The target is a metal-sulfur cluster assembly factor from Halobacteria.

Target sequence: MSSTSGPDDPATQIAAAGPVEKAVWEALRTVEDPELPVSIVDLGLVYDVSAEDGEVTIDITLTYSGCPARDLIVMDVEKAVQAVPEVKTIDTNIVHSPPWSFERVTDRGRRHLNQHGLAVPGDEAAHEPDCH

Starting minibinder: SAAELRRAARAAVRHARLFIEFFRRRGDRRREARYRRILRFVERHRDDPNLSPADAAELRDITRFFAIIGEAAPRPARLR

Here is the predicted structure of the unmutated complex.
């Protein structure tokens, strides 16, 4: 494994990704966290996506690592990714290092939390952050 | 420490109840049920003198989760 720092943000990884990996990232965007109503991509839970010859490996973390949440998110991930035509096998790994933190939530994820009426951590007192 | 975990678990109970009510009001039955399950786990185990290492780890993860998203907890429309 790399000796570099933690995983890059999704946009950076997608920019460098091949076509199958990009399609997998798009499929993962449809998967919502079971505790928070935001895509696992926008919550920063997807740490890595790699694909080789139709063999896809996905490293994800959890905002909360309870057993029922783990099963649900893995099932949803595999269902979404199996729909990508080039995918033959999926290996979904739950990783715990680095631990998830709010800093990994994308700007879009923060706006989605706010749109649902949830306070955005670190964005003091903003309960309706955007004008529209 | 056990005392720190108990204190954090008490905060987790408060936050779980806020999220239960938040998702109940919005009709999000699945997330409401998820937080009810979390609440039940915390209430069952926070005072357990024979907490298994696995249950202690899960309780600690739950308290860490709520410590991270505690400021994301649903805010009531201005209380007065």
């Amino acid at each position: 494994m790399s000796s570099t720092s933690g995983p890059d943000d999704p946009a950076t990884q997608i920019a460098a990704a091949g076509p199958v990996e990009k399609a997998v990232w798009e499929a993962l965007r449809t998967v919502e966290d079971p505790e928070l109503p935001v895509s696992i991509v926008d919550l920063g839970l997807v740490y890595d996506v790699s694909a080789e010859d139709g063999e896809v490996t996905i490293d994800i973390t959890l905002t909360y690592s309870g057993c029922p949440a783990r099963d649900l998110i893995v099932m949803d991930v595999e269902k979404a990714v199996q729909a990508v035509p080039e995918v033959k096998t999926i290996d979904t790994n739950i990783v715990h290092s680095p631990p998830w933190s709010f800093e990994r939530v994308t700007d879009r994820g923060r706006r989605h939390l706010n749109q649902h009426g949830l306070a955005v951590p670190g964005d003091e007192a903003a309960h309706e952050p955007d004008c529209h | 420490s056990a005392a720190e975990l108990r204190r954090a678990a008490r905060a987790a109970v408060r936050h779980a109840r806020l999220f239960i009510e938040f998702f109940r009001r919005r009709g999000d039955r699945r997330r409401e049920a998820r937080y009810r399950r979390i609440l039940r786990f915390v209430e069952r185990h926070r005072d357990d003198p024979n907490l298994s290492p696995a249950d202690a780890a899960e309780l600690r993860d739950i308290t860490r989760f709520f410590a991270i998203i505690g400021e994301a907890a649903p805010r009531p429309a201005r209380l007065r």

Nothing here is measured in a laboratory: all structures and effects on binding are computed predictions.

Round 1. In the binder's second helix, Arg31 forms a salt bridge with target Glu32, hydrogen-bonds to the Asp33 backbone and lies against Glu35, Leu36 and Pro37. Does p.Arg31Ile make a better, worse or equivalent binder?

Prediction: A worse binder. The variant cannot be placed reliably on the target, plausibly because isoleucine offers this acidic loop neither charge nor side-chain hydrogen bonds. The starting design remains the template, the best design so far.

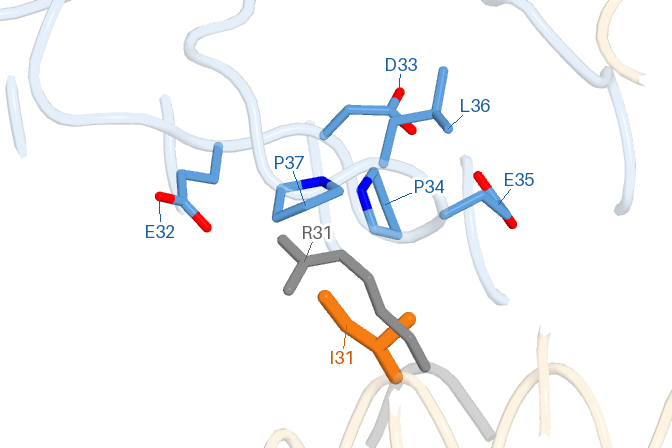
Binder p.Arg31Ile, with the old side chain gray, the new one orange and target Glu32 through Pro37 blue. Dashes in these pictures mark polar contacts in a single prediction; the text follows the consensus of the predictions, so the two can differ.

Round 2. Phe19, in the binder's first helix, rests on target Leu118. Suppose p.Phe19Tyr were present: would the binder be poorer?

Prediction: No, about as good as before. Tyrosine only grazes Leu118, and its added hydroxyl seems to matter little. The template stays.

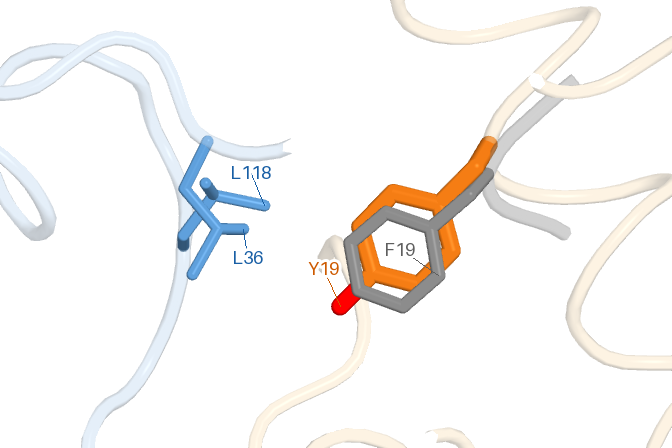
Binder p.Phe19Tyr with target Leu36 and Leu118.

Round 3. Phe65, in the binder's third helix, sits against target Thr63 and Tyr64. How does p.Phe65Met affect recognition of the target?

Prediction: Recognition suffers. Methionine touches target Glu35 and Tyr64, but a flexible chain probably matches the tyrosine less well than a flat ring does. Phe65 is kept.

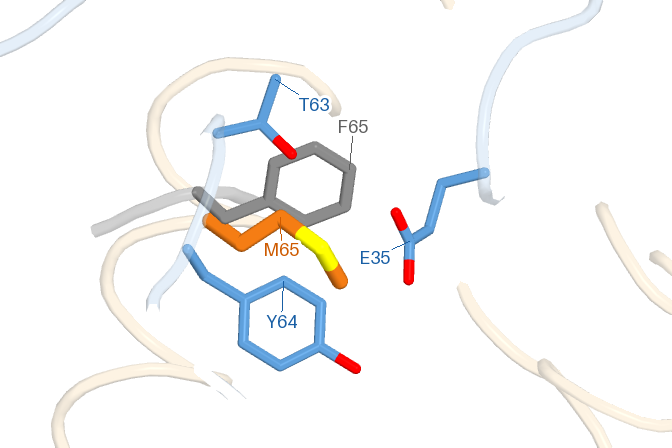
Binder p.Phe65Met with target Glu35, Thr63 and Tyr64.

Round 4. In the binder's third helix, Glu58 and Asp61 hydrogen-bond to target Tyr64 and Ser65 respectively, and Ile62 touches Tyr64. Pro74, in the binder's tail loop, meets target Leu118. Would p.Glu58Phe, p.Asp61Gln, p.Ile62Val and p.Pro74Ser together compromise the binder's hold?

Prediction: Yes, likely severely, and the template stays. No dependable binding arrangement emerges. Disturbing hydrogen bonds while trimming nonpolar contacts may be responsible, but no single mutation can be blamed.

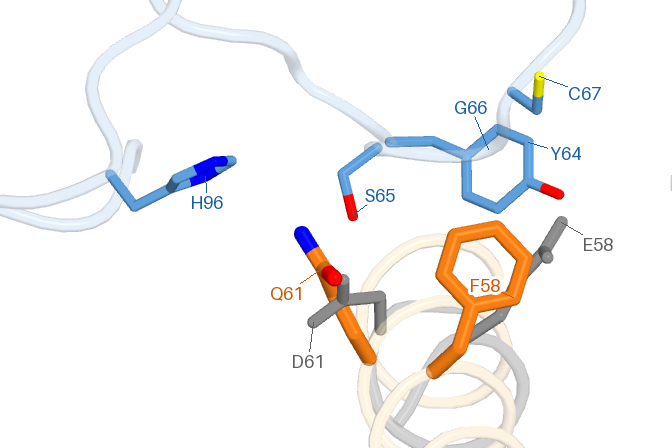
Binder p.Asp61Gln and p.Glu58Phe, overlaid on the earlier pose, near target Tyr64 and Ser65.

Round 5. Does p.Pro74Leu, replacing the binder's tail proline that rests on target Leu118, damage the interface?

Prediction: No, it likely benefits binding, and the variant becomes the template. Leucine also rests on Leu118, though a backbone hydrogen bond between binder Ala72 and target Ala119 is lost. A larger nonpolar side chain and a freer backbone may let the tail settle better.

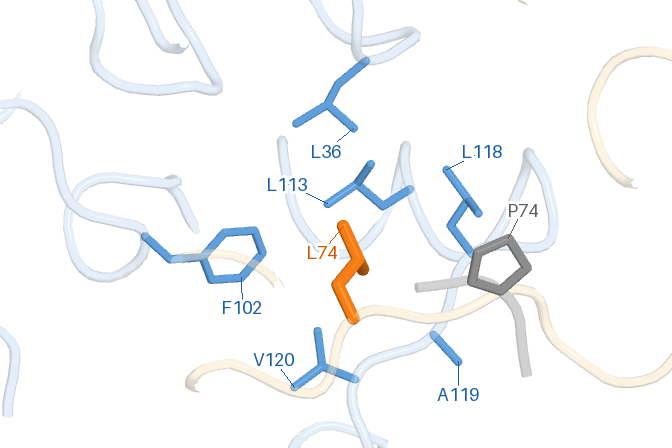
Binder p.Pro74Leu near target Leu118 and Ala119, with the old binder overlaid on the new pose.

Round 6. Binder Ile68, in the third helix, touches target Trp100 and Phe102. In the tail, Ala73 meets target Pro121, Leu74 meets target Leu118, and Arg75 shares a backbone hydrogen bond with target Ala119. Evaluate p.Ile68Asn, p.Ala73Val, p.Leu74Gly and p.Arg75Lys together: better, worse or equivalent?

Prediction: A far worse binder, which is set aside. Asn68 keeps only Trp100, Val73 meets Leu118, Gly74 has no lasting contact, and Lys75 merely brushes target Ala119 and Glu124. Binder Arg26 also stops leaning on target His116. Lost nonpolar surface and a floppier tail are plausible joint causes.

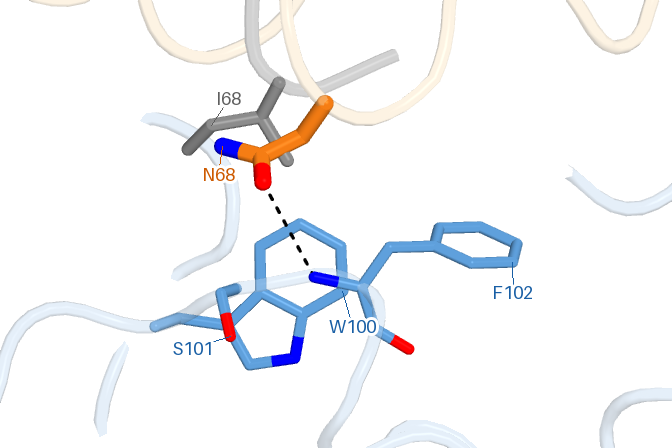
Binder p.Ile68Asn with target Trp100, Ser101 and Phe102.

Round 7. Binder Arg31 now pairs with target Glu32, hydrogen-bonds to the Asp33 and Pro34 backbones, and lies along Pro34, Leu36 and Pro37. With p.Arg31Gln present, would the binder be poorer?

Prediction: Yes, much poorer, with no convincing placement on the target. Glutamine can donate hydrogen bonds but is shorter and neutral, so polarity alone appears insufficient. Arg31 stays.

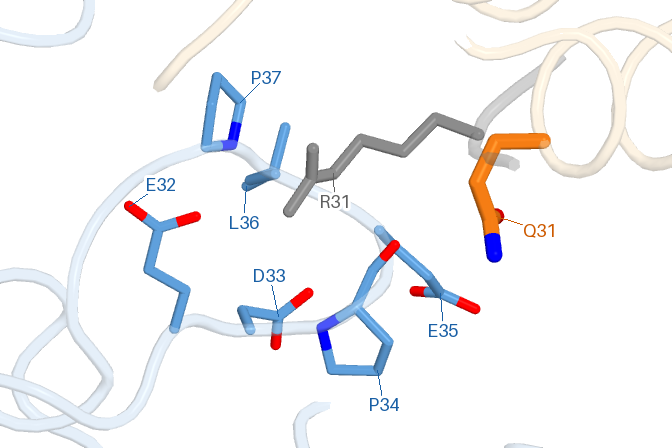
Binder p.Arg31Gln beside target Glu32 through Pro37.

Round 8. Ala72, just past the binder's third helix, touches target Phe102. What does p.Ala72Met do to recognition?

Prediction: Recognition improves, and Met72 joins the template. It reaches target Leu36, Phe102, Leu113, Ala119 and Val120, apparently filling a hydrophobic pocket too deep for alanine. Binder Ala73 and Arg75 gain backbone hydrogen bonds to target Ala119 and Gly117 respectively, which may steady the tail.

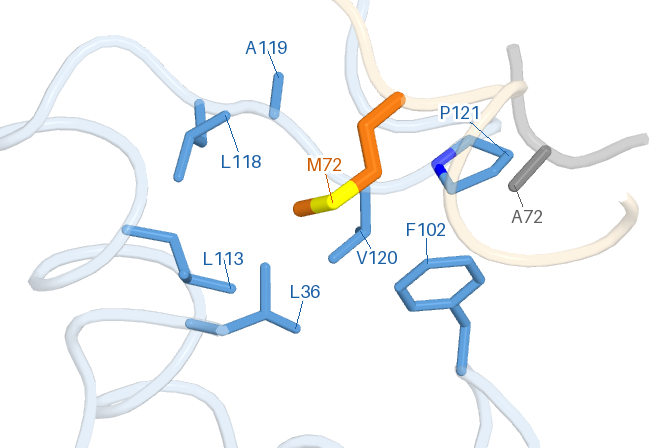
Binder p.Ala72Met among target Leu36, Phe102, Leu113 and Ala119, with the old binder overlaid on the new pose.

Round 9. Binder Ile38, in the second helix, and Asp61, in the third, touch target Tyr64, and Asp61 hydrogen-bonds to target Ser65. Binder Arg64, also in the third helix, has no stable partner, while Ala73 has its backbone bond to target Ala119. Would p.Ile38Lys, p.Asp61Pro, p.Arg64Glu and p.Ala73Arg together compromise the hold?

Prediction: Unlikely; the hold probably tightens, and all four enter the template. Lys38 forms a salt bridge with target Glu35, Pro61 rests on Tyr64, Glu64 skims Ser65, and Arg73 keeps the backbone bond. Binder Arg31 gains a hydrogen bond to the target's Pro34 backbone, while binder Glu58 and Ile62 lose their Tyr64 contacts and Phe65 leaves target Thr63. Extra positive charge at the acidic loop may help, but no mutation's share is isolated.

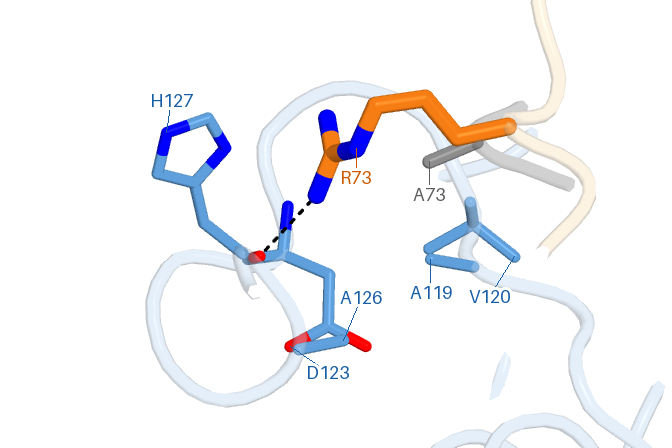
Binder p.Ala73Arg near target Ala119, Val120 and Asp123.

Round 10. Arg30, in the binder's second helix, only grazes target Glu32. Does p.Arg30Asn damage the interface?

Prediction: No, binding likely holds. Asparagine makes no persistent contact, suggesting that this peripheral charge contributes little. The template keeps Arg30.

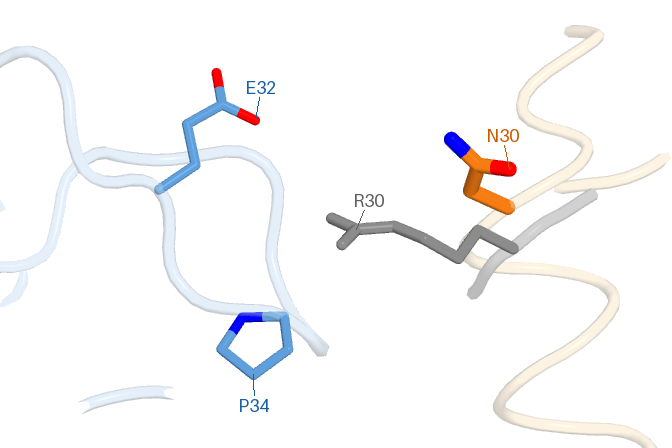
Binder p.Arg30Asn with target Glu32 and Pro34.

Round 11. Binder Arg31 pairs with target Glu32, hydrogen-bonds to the Asp33, Pro34 and Leu36 backbones, and lies along Pro34 through Pro37. Is the p.Arg31Met binder better, worse or equivalent?

Prediction: Worse, so Arg31 remains. Methionine touches Glu35 and Leu36 without the polar bonds. Binder Arg34 trades its salt bridge with target Glu35 for a hydrogen bond to the Pro34 backbone. Binder Phe23 and Tyr35 lose packing against Pro37 and Glu35 respectively, though Arg26 gains some against target His116. As with isoleucine and glutamine, the likely deficit is arginine's charged, hydrogen-bonding tip.

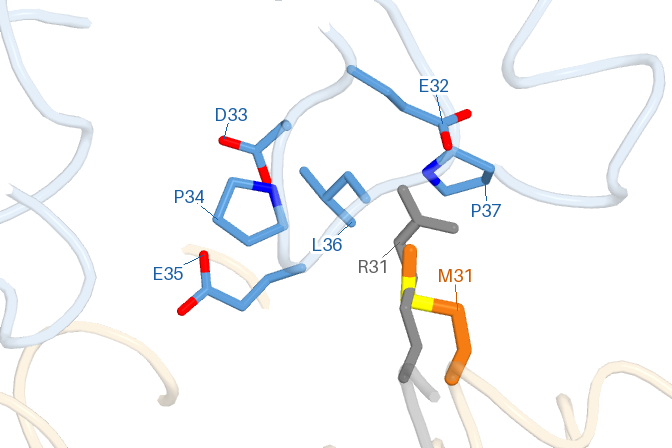
Binder p.Arg31Met beside target Glu32 through Pro37.

Round 12. In the binder's third helix, Phe65 contacts target Glu35 and Tyr64, and Ile69 brushes target Phe102. In its tail, Met72 occupies the hydrophobic pocket and Arg78 has no regular partner. Suppose p.Phe65Asp, p.Ile69Pro, p.Met72Asp and p.Arg78Glu were present: would the binder be poorer?

Prediction: Yes, far poorer, with no trustworthy bound structure. Burying charge, placing acid near acid and putting proline within a helix could all contribute. The template is unchanged.

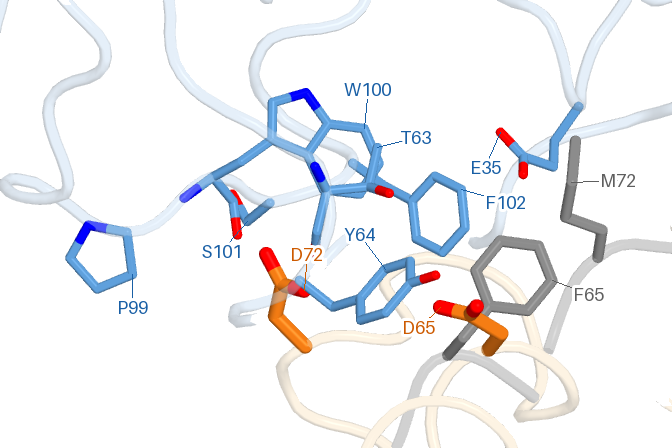
Binder p.Met72Asp and p.Phe65Asp, overlaid on the earlier pose, near target Glu35, Tyr64 and Phe102.

Round 13. Glu71, at the end of the binder's third helix, lightly touches target Pro121. How does p.Glu71Arg affect recognition?

Prediction: Recognition looks essentially the same, and Glu71 stays. Arginine lies against target Phe102 and Pro121, and binder Met72 adds target Leu118. The contacts do not explain why this brings no gain.

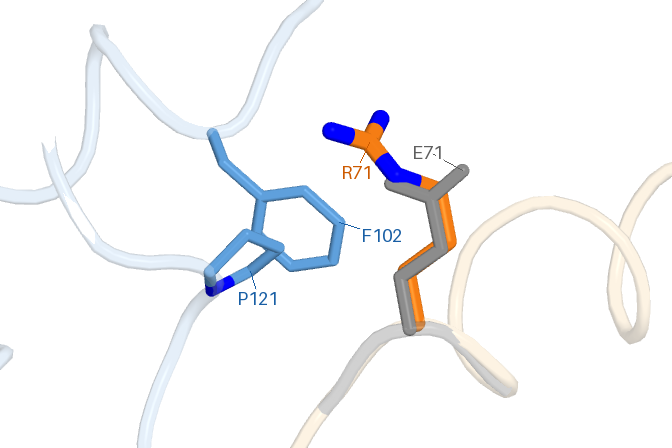
Binder p.Glu71Arg with target Phe102 and Pro121.

Round 14. Arg73, in the binder's tail, shares a backbone hydrogen bond with target Ala119. Would p.Arg73Leu compromise the hold?

Prediction: Yes, it likely would, so Arg73 is retained. Leucine loses the bond and scarcely reaches target Leu118. Since alanine also supports that bond, the cause may be a shifted tail rather than lost charge.

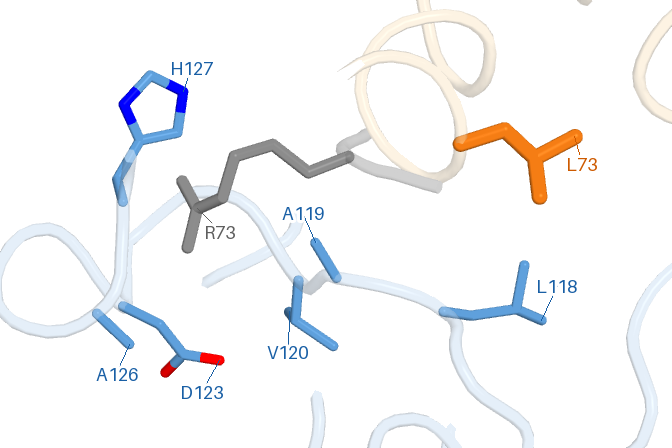
Binder p.Arg73Leu near target Leu118, Ala119 and Asp123.

Round 15. Does p.Glu71Asp, shortening the binder side chain that skims target Pro121, damage the interface?

Prediction: No, binding likely holds. Aspartate makes the same faint contact, so this position seems tolerant of either charge and of different lengths. The template stays.

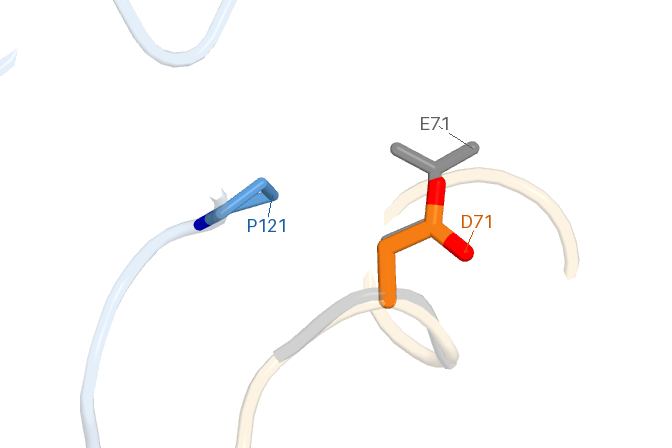
Binder p.Glu71Asp with target Pro121.

Round 16. Arg26, in the binder's first helix, hydrogen-bonds to the backbone of target His116. Evaluate p.Arg26Gln: better, worse or equivalent?

Prediction: Equivalent, and the template keeps Arg26. Glutamine makes the same bond, suggesting that a neutral donor is enough here.

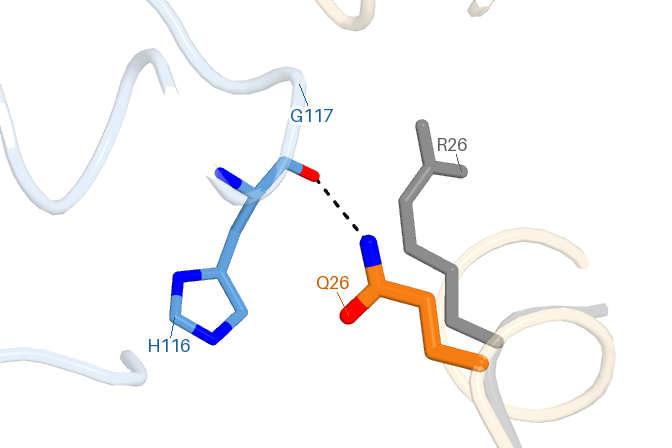
Binder p.Arg26Gln with target His116 and Gly117.

Which design comes out best overall?

It carries p.Ile38Lys, p.Asp61Pro, p.Arg64Glu, p.Ala72Met, p.Ala73Arg and p.Pro74Leu. It is predicted to bind far better than the starting design, with a confidently modelled interface.

Its sequence: SAAELRRAARAAVRHARLFIEFFRRRGDRRREARYRRKLRFVERHRDDPNLSPADAAELRPITEFFAIIGEMRLRPARLR

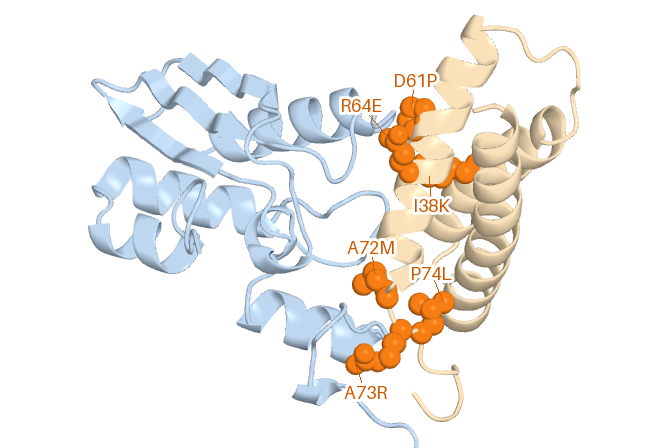
The final complex, with the target pale blue, the binder pale orange and side chains that differ from the start as orange spheres.

What does this target want from a binder?

At the target's acidic loop, Glu32 to Pro37, the predictions favor arginine at binder position 31, combining a salt bridge with hydrogen bonds to the backbone. Binder Arg34, Tyr35 and Lys38 engage target Glu35, though their individual worth is untested. Against target Tyr64, the ring of binder Phe65 is preferred to methionine.

In the binder's tail, the predictions favor a long nonpolar side chain at 72 for the pocket lined by target Leu36, Phe102 and Leu113, and leucine at 74 against target Leu118. The backbone at binder 73 and 75 is best left paired with target Ala119 and Gly117. Binder positions 19, 26, 30 and 71 tolerate the substitutions tried.

The predictions argue against neutral replacements for Arg31, leucine at 73, and combinations that swap the binder's hydrophobic contacts for polar, acidic or very small residues.